Side-chain swaps in a nanobody against a sporulation protein

The target is a Stage 0 sporulation protein A homolog from Clostridia, possibly a single domain of it: MEIIICDDNLSERSLMVDYILKWASEKHLEIQINTCKDWMELAAALEGREWDIVIVSLDGVRGLDTASSAQPLSRRLIWISDLDFGVQAYRMCVSYFFMKPVSCQKMQRALECALKGQGTT

The starting binder is a 125-residue nanobody: QVQLQESGGGLVQAGGSLRLSCAASGGTISDYNMGWFRQAPGKEREFVAASSGDVGKTYYADSVRGRFTISRDNAKNTVYLEMNSLKPEDTAVYYCAALDPNIYRFRRPSAFDFWGQGTQVTVSS

Predicted starting complex, target first:
Amino acid sequence: MEIIICDDNLSERSLMVDYILKWASEKHLEIQINTCKDWMELAAALEGREWDIVIVSLDGVRGLDTASSAQPLSRRLIWISDLDFGVQAYRMCVSYFFMKPVSCQKMQRALECALKGQGTT
Amino acid sequence: QVQLQESGGGLVQAGGSLRLSCAASGGTISDYNMGWFRQAPGKEREFVAASSGDVGKTYYADSVRGRFTISRDNAKNTVYLEMNSLKPEDTAVYYCAALDPNIYRFRRPSAFDFWGQGTQVTVSS
């Protein structure tokens, strides 16, 4: 399973990596997680290969712009924001949207819902 | 381009301790996820331990958890593997490896870009 996280907050990104690794271990899933910091790096990764899950966790309007650009290039997009973009996430048909702060439970829920093909909540 | 050189291997009795060193040159260890792997004769190279380049988080194989400790000395540009309570099944060639800090696939040798030449550890019963 191949996951990419776009987040410029190093501490937050490290926590997300840990939560995903713990979830994958509990599910007995072989996993690779890549990280990047902005749209330019994310776009390059999306052109280079397919990802099972794309996570955009950039704050504010940069997050909206990045999620909007990534959605048509992604099998499953999880969008995490400091702002309530729930209506935008619904209209964009992202696989899952939730507001920060990131927690282990929120991350696990998002992963499970995105893999089952459920929409945003 | 980072180049890695392991040292500190040798012969040790069961229950003993050993510290491996991995000196890096041509690059800085803080720019990499760093890992230790081992290969026993006739077996595949297997994951032992890793340290992330971003926040220094550590990861261990279940078979070594609580006995082995990975650490870094950024001033010496060196990664260590402290091995305690050694068992005959720990006998292997130990390899240091480096991986892009943005890639979290520590358990697979194929994910690592740079490798040392290995150091032999032999644990007698």

The site on the target pairs a helix, running through Leu10, Ser14, Asp18 and Leu21, with a strand from Ile31 to Thr35 and the loop residue Glu30. Numbering is sequential along each chain and follows no antibody scheme. All structures and binding effects here come from computation, not measurement. Each mutant is built on the best design so far, called the template.

With phenylalanine in place of the binder's Tyr59 in CDR2 and threonine in place of Tyr104 in CDR3, predicted recognition of the target is poorer. Neither this mutant nor the starting design can be placed reliably on the target, so contacts cannot explain the result.

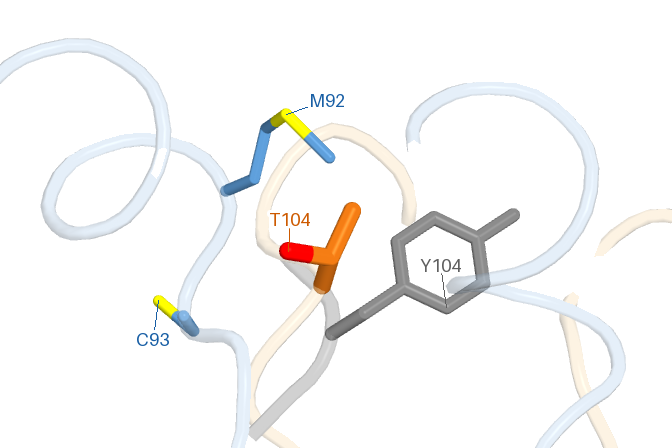
Threonine (orange) in place of Tyr104 (gray) near target Met92 and Cys93 (blue), with the old binder laid onto the new pose. Throughout, dashed lines are the polar contacts of just the one model drawn; the text follows the consensus of the predictions, so the two can differ.

The binder receives arginine in place of Lys57, arginine in place of Asn102 and asparagine in place of Arg105. Predicted binding improves, and this becomes the template. A defined pose appears: Arg57 hydrogen-bonds to target Ser14 and forms a salt bridge with Asp18, Arg102 pairs backbone to backbone with target Thr35, and Asn105 hydrogen-bonds to target Gln32. CDR2 thus holds the helix and CDR3 the strand, though no single swap can take the credit.

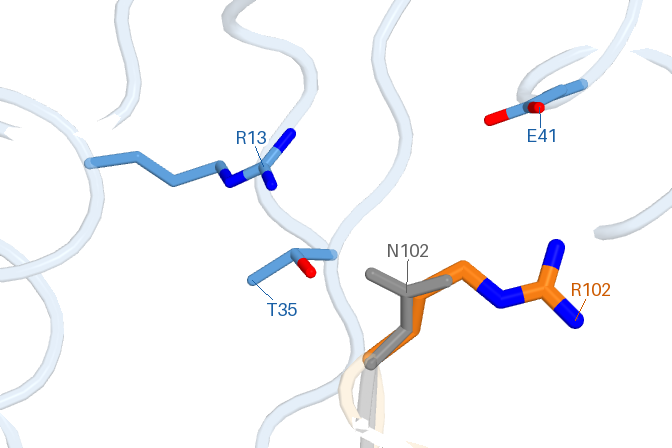
Arginine in place of Asn102, with target Arg13, Thr35 and Glu41.

With glycine in place of Arg57, modelled affinity falls sharply. Glycine has no side chain to reach target Ser14 or complement the charge of Asp18, which probably explains why the pose becomes uncertain.

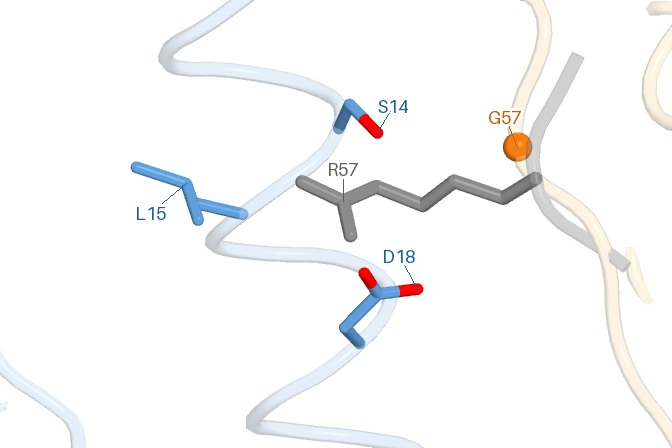
Glycine in place of Arg57, with target Ser14, Leu15 and Asp18.

For asparagine in place of Tyr59, predicted affinity is far lower than the template's. The tyrosine hydrogen-bonds to target Asp18 and rests against Leu21, while the mutant finds no clear position. Asparagine can also form hydrogen bonds, but is likely too short to do both jobs.

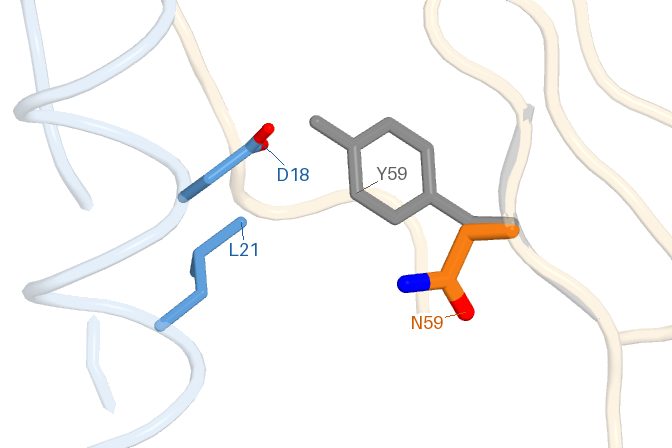
Asparagine in place of Tyr59, laid onto the template's pose beside target Asp18 and Leu21.

Given threonine in place of Arg57 and leucine in place of Tyr104, the binder is expected to be a much looser partner. In the template, Tyr104 lies against target Val17 and Ile33 and shares a backbone hydrogen bond with Ile33. The mutant cannot be placed with confidence, and either the lost ring or the lost arginine could be responsible.

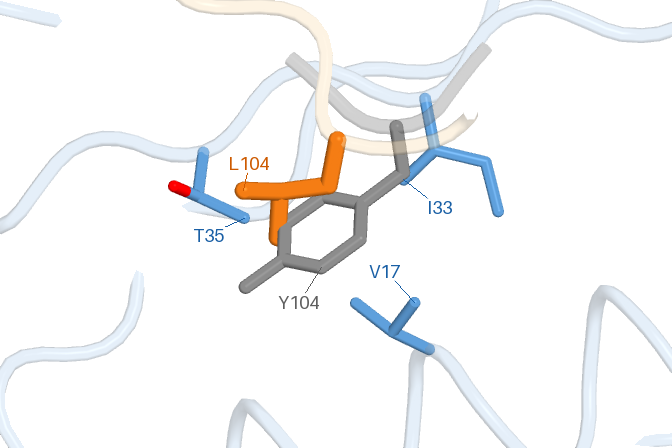
Leucine in place of Tyr104, with target Val17, Ile33 and Thr35.

The calculations indicate that phenylalanine in place of Ile103 strongly disfavors the complex. Isoleucine sits against target Gln32, and its branched side chain suits an extended backbone. The mutant has no dependable pose, perhaps because the larger ring fits poorly beside the strand.

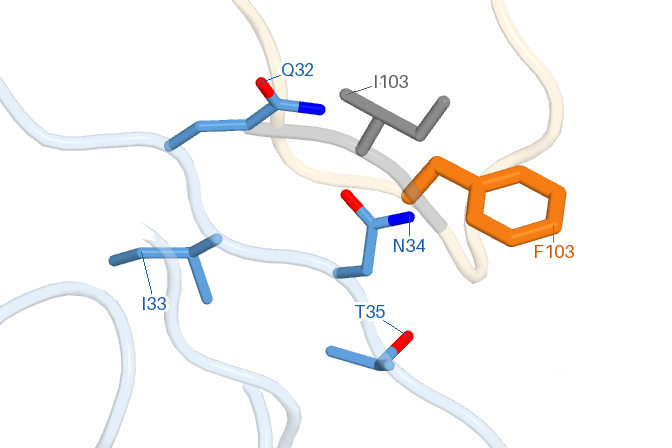
Phenylalanine in place of Ile103, with target Gln32 through Thr35.

In the mutant with glutamate in place of Tyr104, computed recognition is poorer than in the template. Its placement is unresolved, but a charged group is plausibly a poor substitute for a ring against the target's hydrophobic Val17 and Ile33.

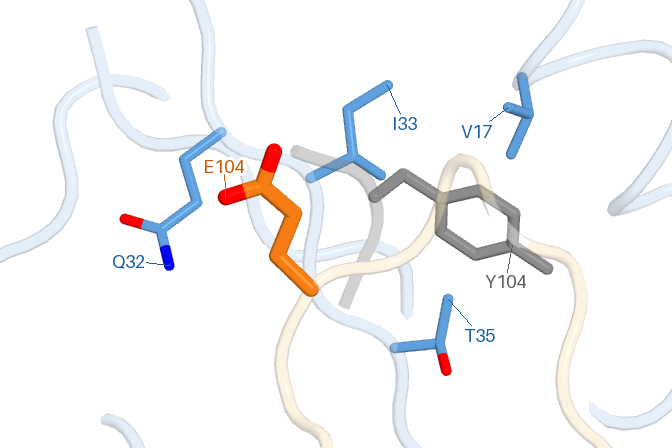
Glutamate in place of Tyr104, with target Val17, Gln32, Ile33 and Thr35.

The binder takes threonine in place of Ser52. The predicted outcome is a large improvement, and the swap joins the template. Neither residue keeps a lasting contact with the target, so the contacts do not explain the gain. The extra methyl group might help shape CDR2, but that is conjecture.

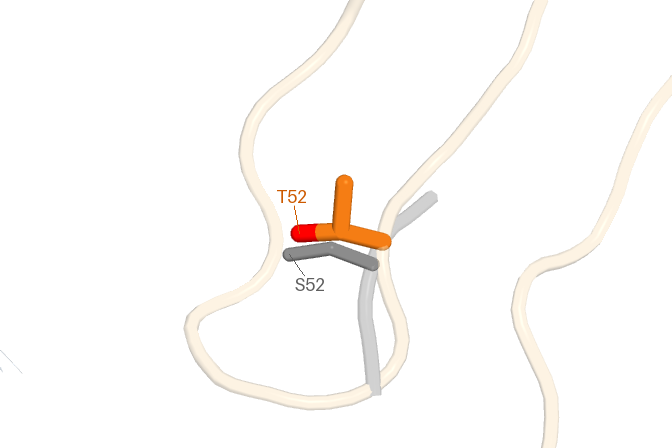
Threonine in place of Ser52, with no target residue near enough to draw.

With leucine in place of Ile103 and asparagine in place of Tyr104, modelled affinity drops steeply. The template's Ile103 touches target Gln32, and its Tyr104 now covers Thr35 as well as Val17 and Ile33. The mutant has no settled arrangement, possibly because of the altered branching, the missing ring or both.

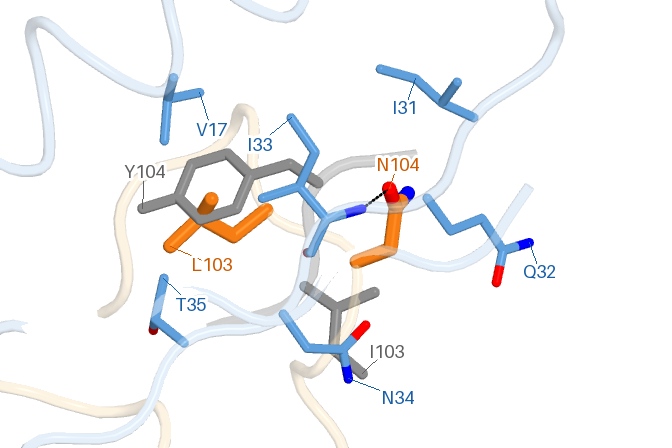
Leucine in place of Ile103 and asparagine in place of Tyr104, with target Val17 and Ile31 through Thr35.

For tyrosine in place of Asp54, glutamine in place of Arg102 and proline in place of Tyr104, predicted affinity is far lower, and no reliable pose emerges. Asp54 only grazes target Leu10 and Ser14, whereas Arg102 and Tyr104 pair with the target strand. Proline lacks a backbone amide hydrogen and often disrupts such pairing, making it a reasonable but unproven suspect.

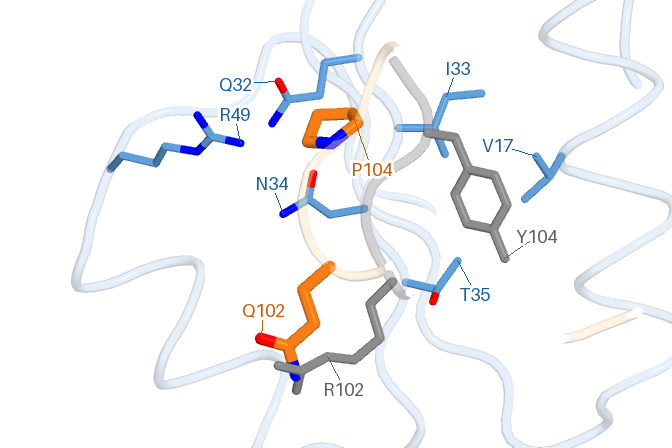
Glutamine in place of Arg102 and proline in place of Tyr104, laid onto the template's pose near target Val17, Ile33 and Thr35.

If the binder carries glycine in place of Arg102, tyrosine in place of Phe106 and isoleucine in place of Arg108, it is expected to bind much more loosely. The original residues respectively pair with target Thr35, lean on Leu21 and form a salt bridge with Glu30. The mutant's position is unclear, and a floppier backbone, an added hydroxyl or a lost charge could each contribute.

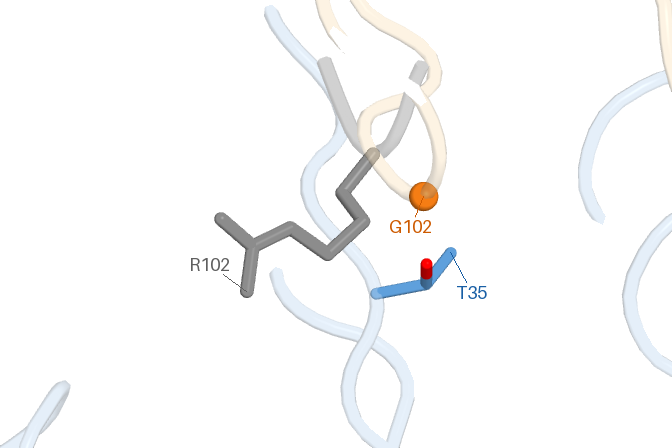
Glycine in place of Arg102, with target Thr35.

By calculation, phenylalanine in place of Ile103, leucine in place of Tyr104 and arginine in place of Asn105 together weigh heavily against binding. The swaps replace the residues that meet target Gln32 and Ile33, and no convincing pose remains. Phenylalanine at 103 is already damaging alone, so this says little about the other two.

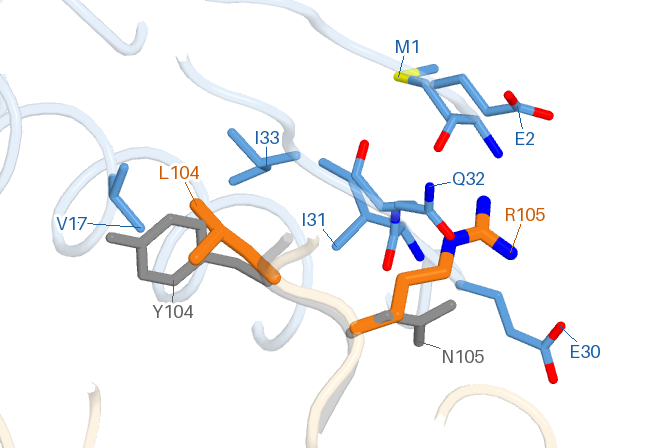
Leucine in place of Tyr104 and arginine in place of Asn105, laid onto the template's pose near target Val17 and Glu30 through Ile33.

In the mutant with isoleucine in place of Tyr104 and glycine in place of Asn105, predicted recognition is far poorer, with no well-defined placement. Isoleucine may not cover target Val17, Ile33 and Thr35 as the ring does, and glycine removes the side chain that meets Gln32.

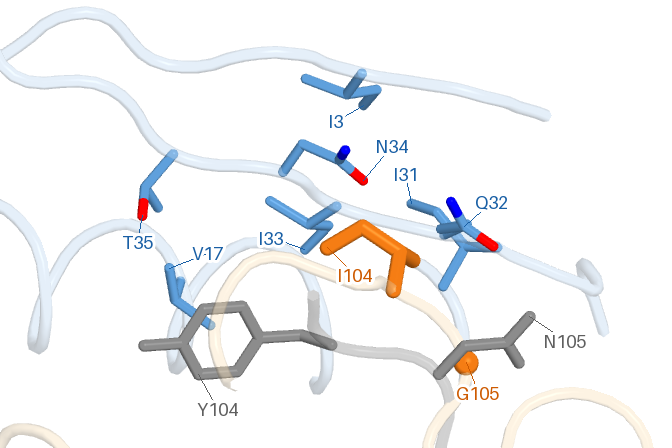
Isoleucine in place of Tyr104 and glycine in place of Asn105, laid onto the template's pose near target Val17 and Ile31 through Thr35.

The binder receives phenylalanine in place of Val55 and valine in place of Pro101. Predicted binding improves, and both swaps enter the template. Val55 touches target Leu10 and Ser14, and the larger Phe55 also reaches Ser11. Position 101 makes no persistent contact before or after. Broader coverage of the helix may be the reason, though a change in CDR3 shape could also matter.

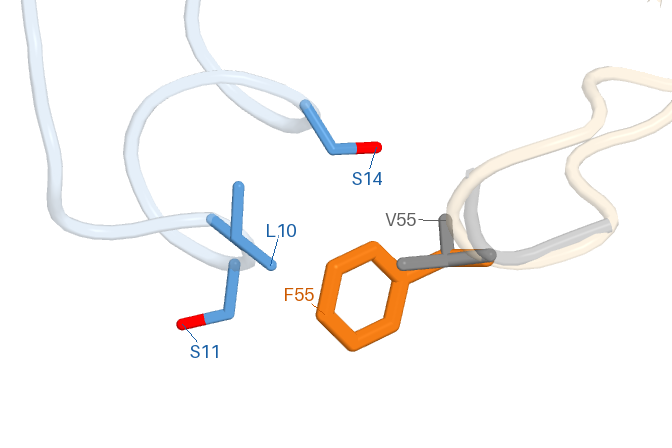
Phenylalanine in place of Val55, with target Leu10, Ser11 and Ser14.

With lysine in place of Arg108, modelled affinity holds about steady, and the template keeps its arginine. Arg108 lies against target Glu30 in a salt bridge, while lysine makes no consistent contact, suggesting that this bridge adds little.

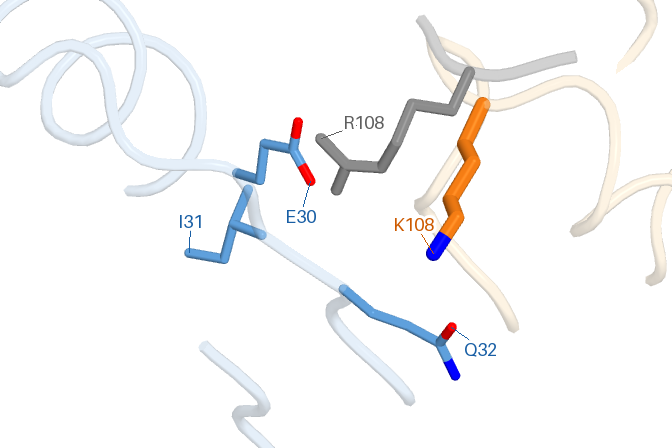
Lysine in place of Arg108, with target Glu30, Ile31 and Gln32.

The best design overall carries Thr52, Phe55, Arg57, Val101, Arg102 and Asn105: QVQLQESGGGLVQAGGSLRLSCAASGGTISDYNMGWFRQAPGKEREFVAASTGDFGRTYYADSVRGRFTISRDNAKNTVYLEMNSLKPEDTAVYYCAALDVRIYNFRRPSAFDFWGQGTQVTVSS

It is predicted to bind far better than the starting nanobody, with moderate confidence in the modelled interface.

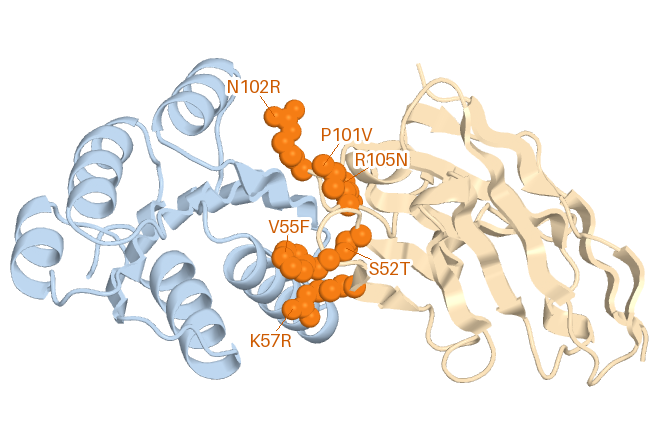
The final complex, with the target pale blue, the binder pale orange and side chains that differ from the start as orange spheres.

The predictions favor a binder that grips helix and strand together. Against the helix, they favor arginine at binder position 57 to reach target Ser14, Leu15 and Asp18, and tyrosine at 59 to span Asp18 and Leu21. Phenylalanines at 55 and 106 add hydrophobic contact, although neither is tested alone. Threonine at 52 is strongly favored, apparently for an indirect reason.

Along the strand, they favor a CDR3 whose backbone at 102 and 104 pairs with target Thr35 and Ile33. Isoleucine at 103 and a small hydrogen-bonding asparagine at 105 meet target Gln32, while tyrosine at 104 covers the hydrophobic patch. The salt bridge from 108 appears dispensable. The predictions argue against short side chains at 57 or 59, a bulky ring at 103, and replacing Tyr104: every mutant lacking that tyrosine fares worse, though only glutamate is tested there on its own.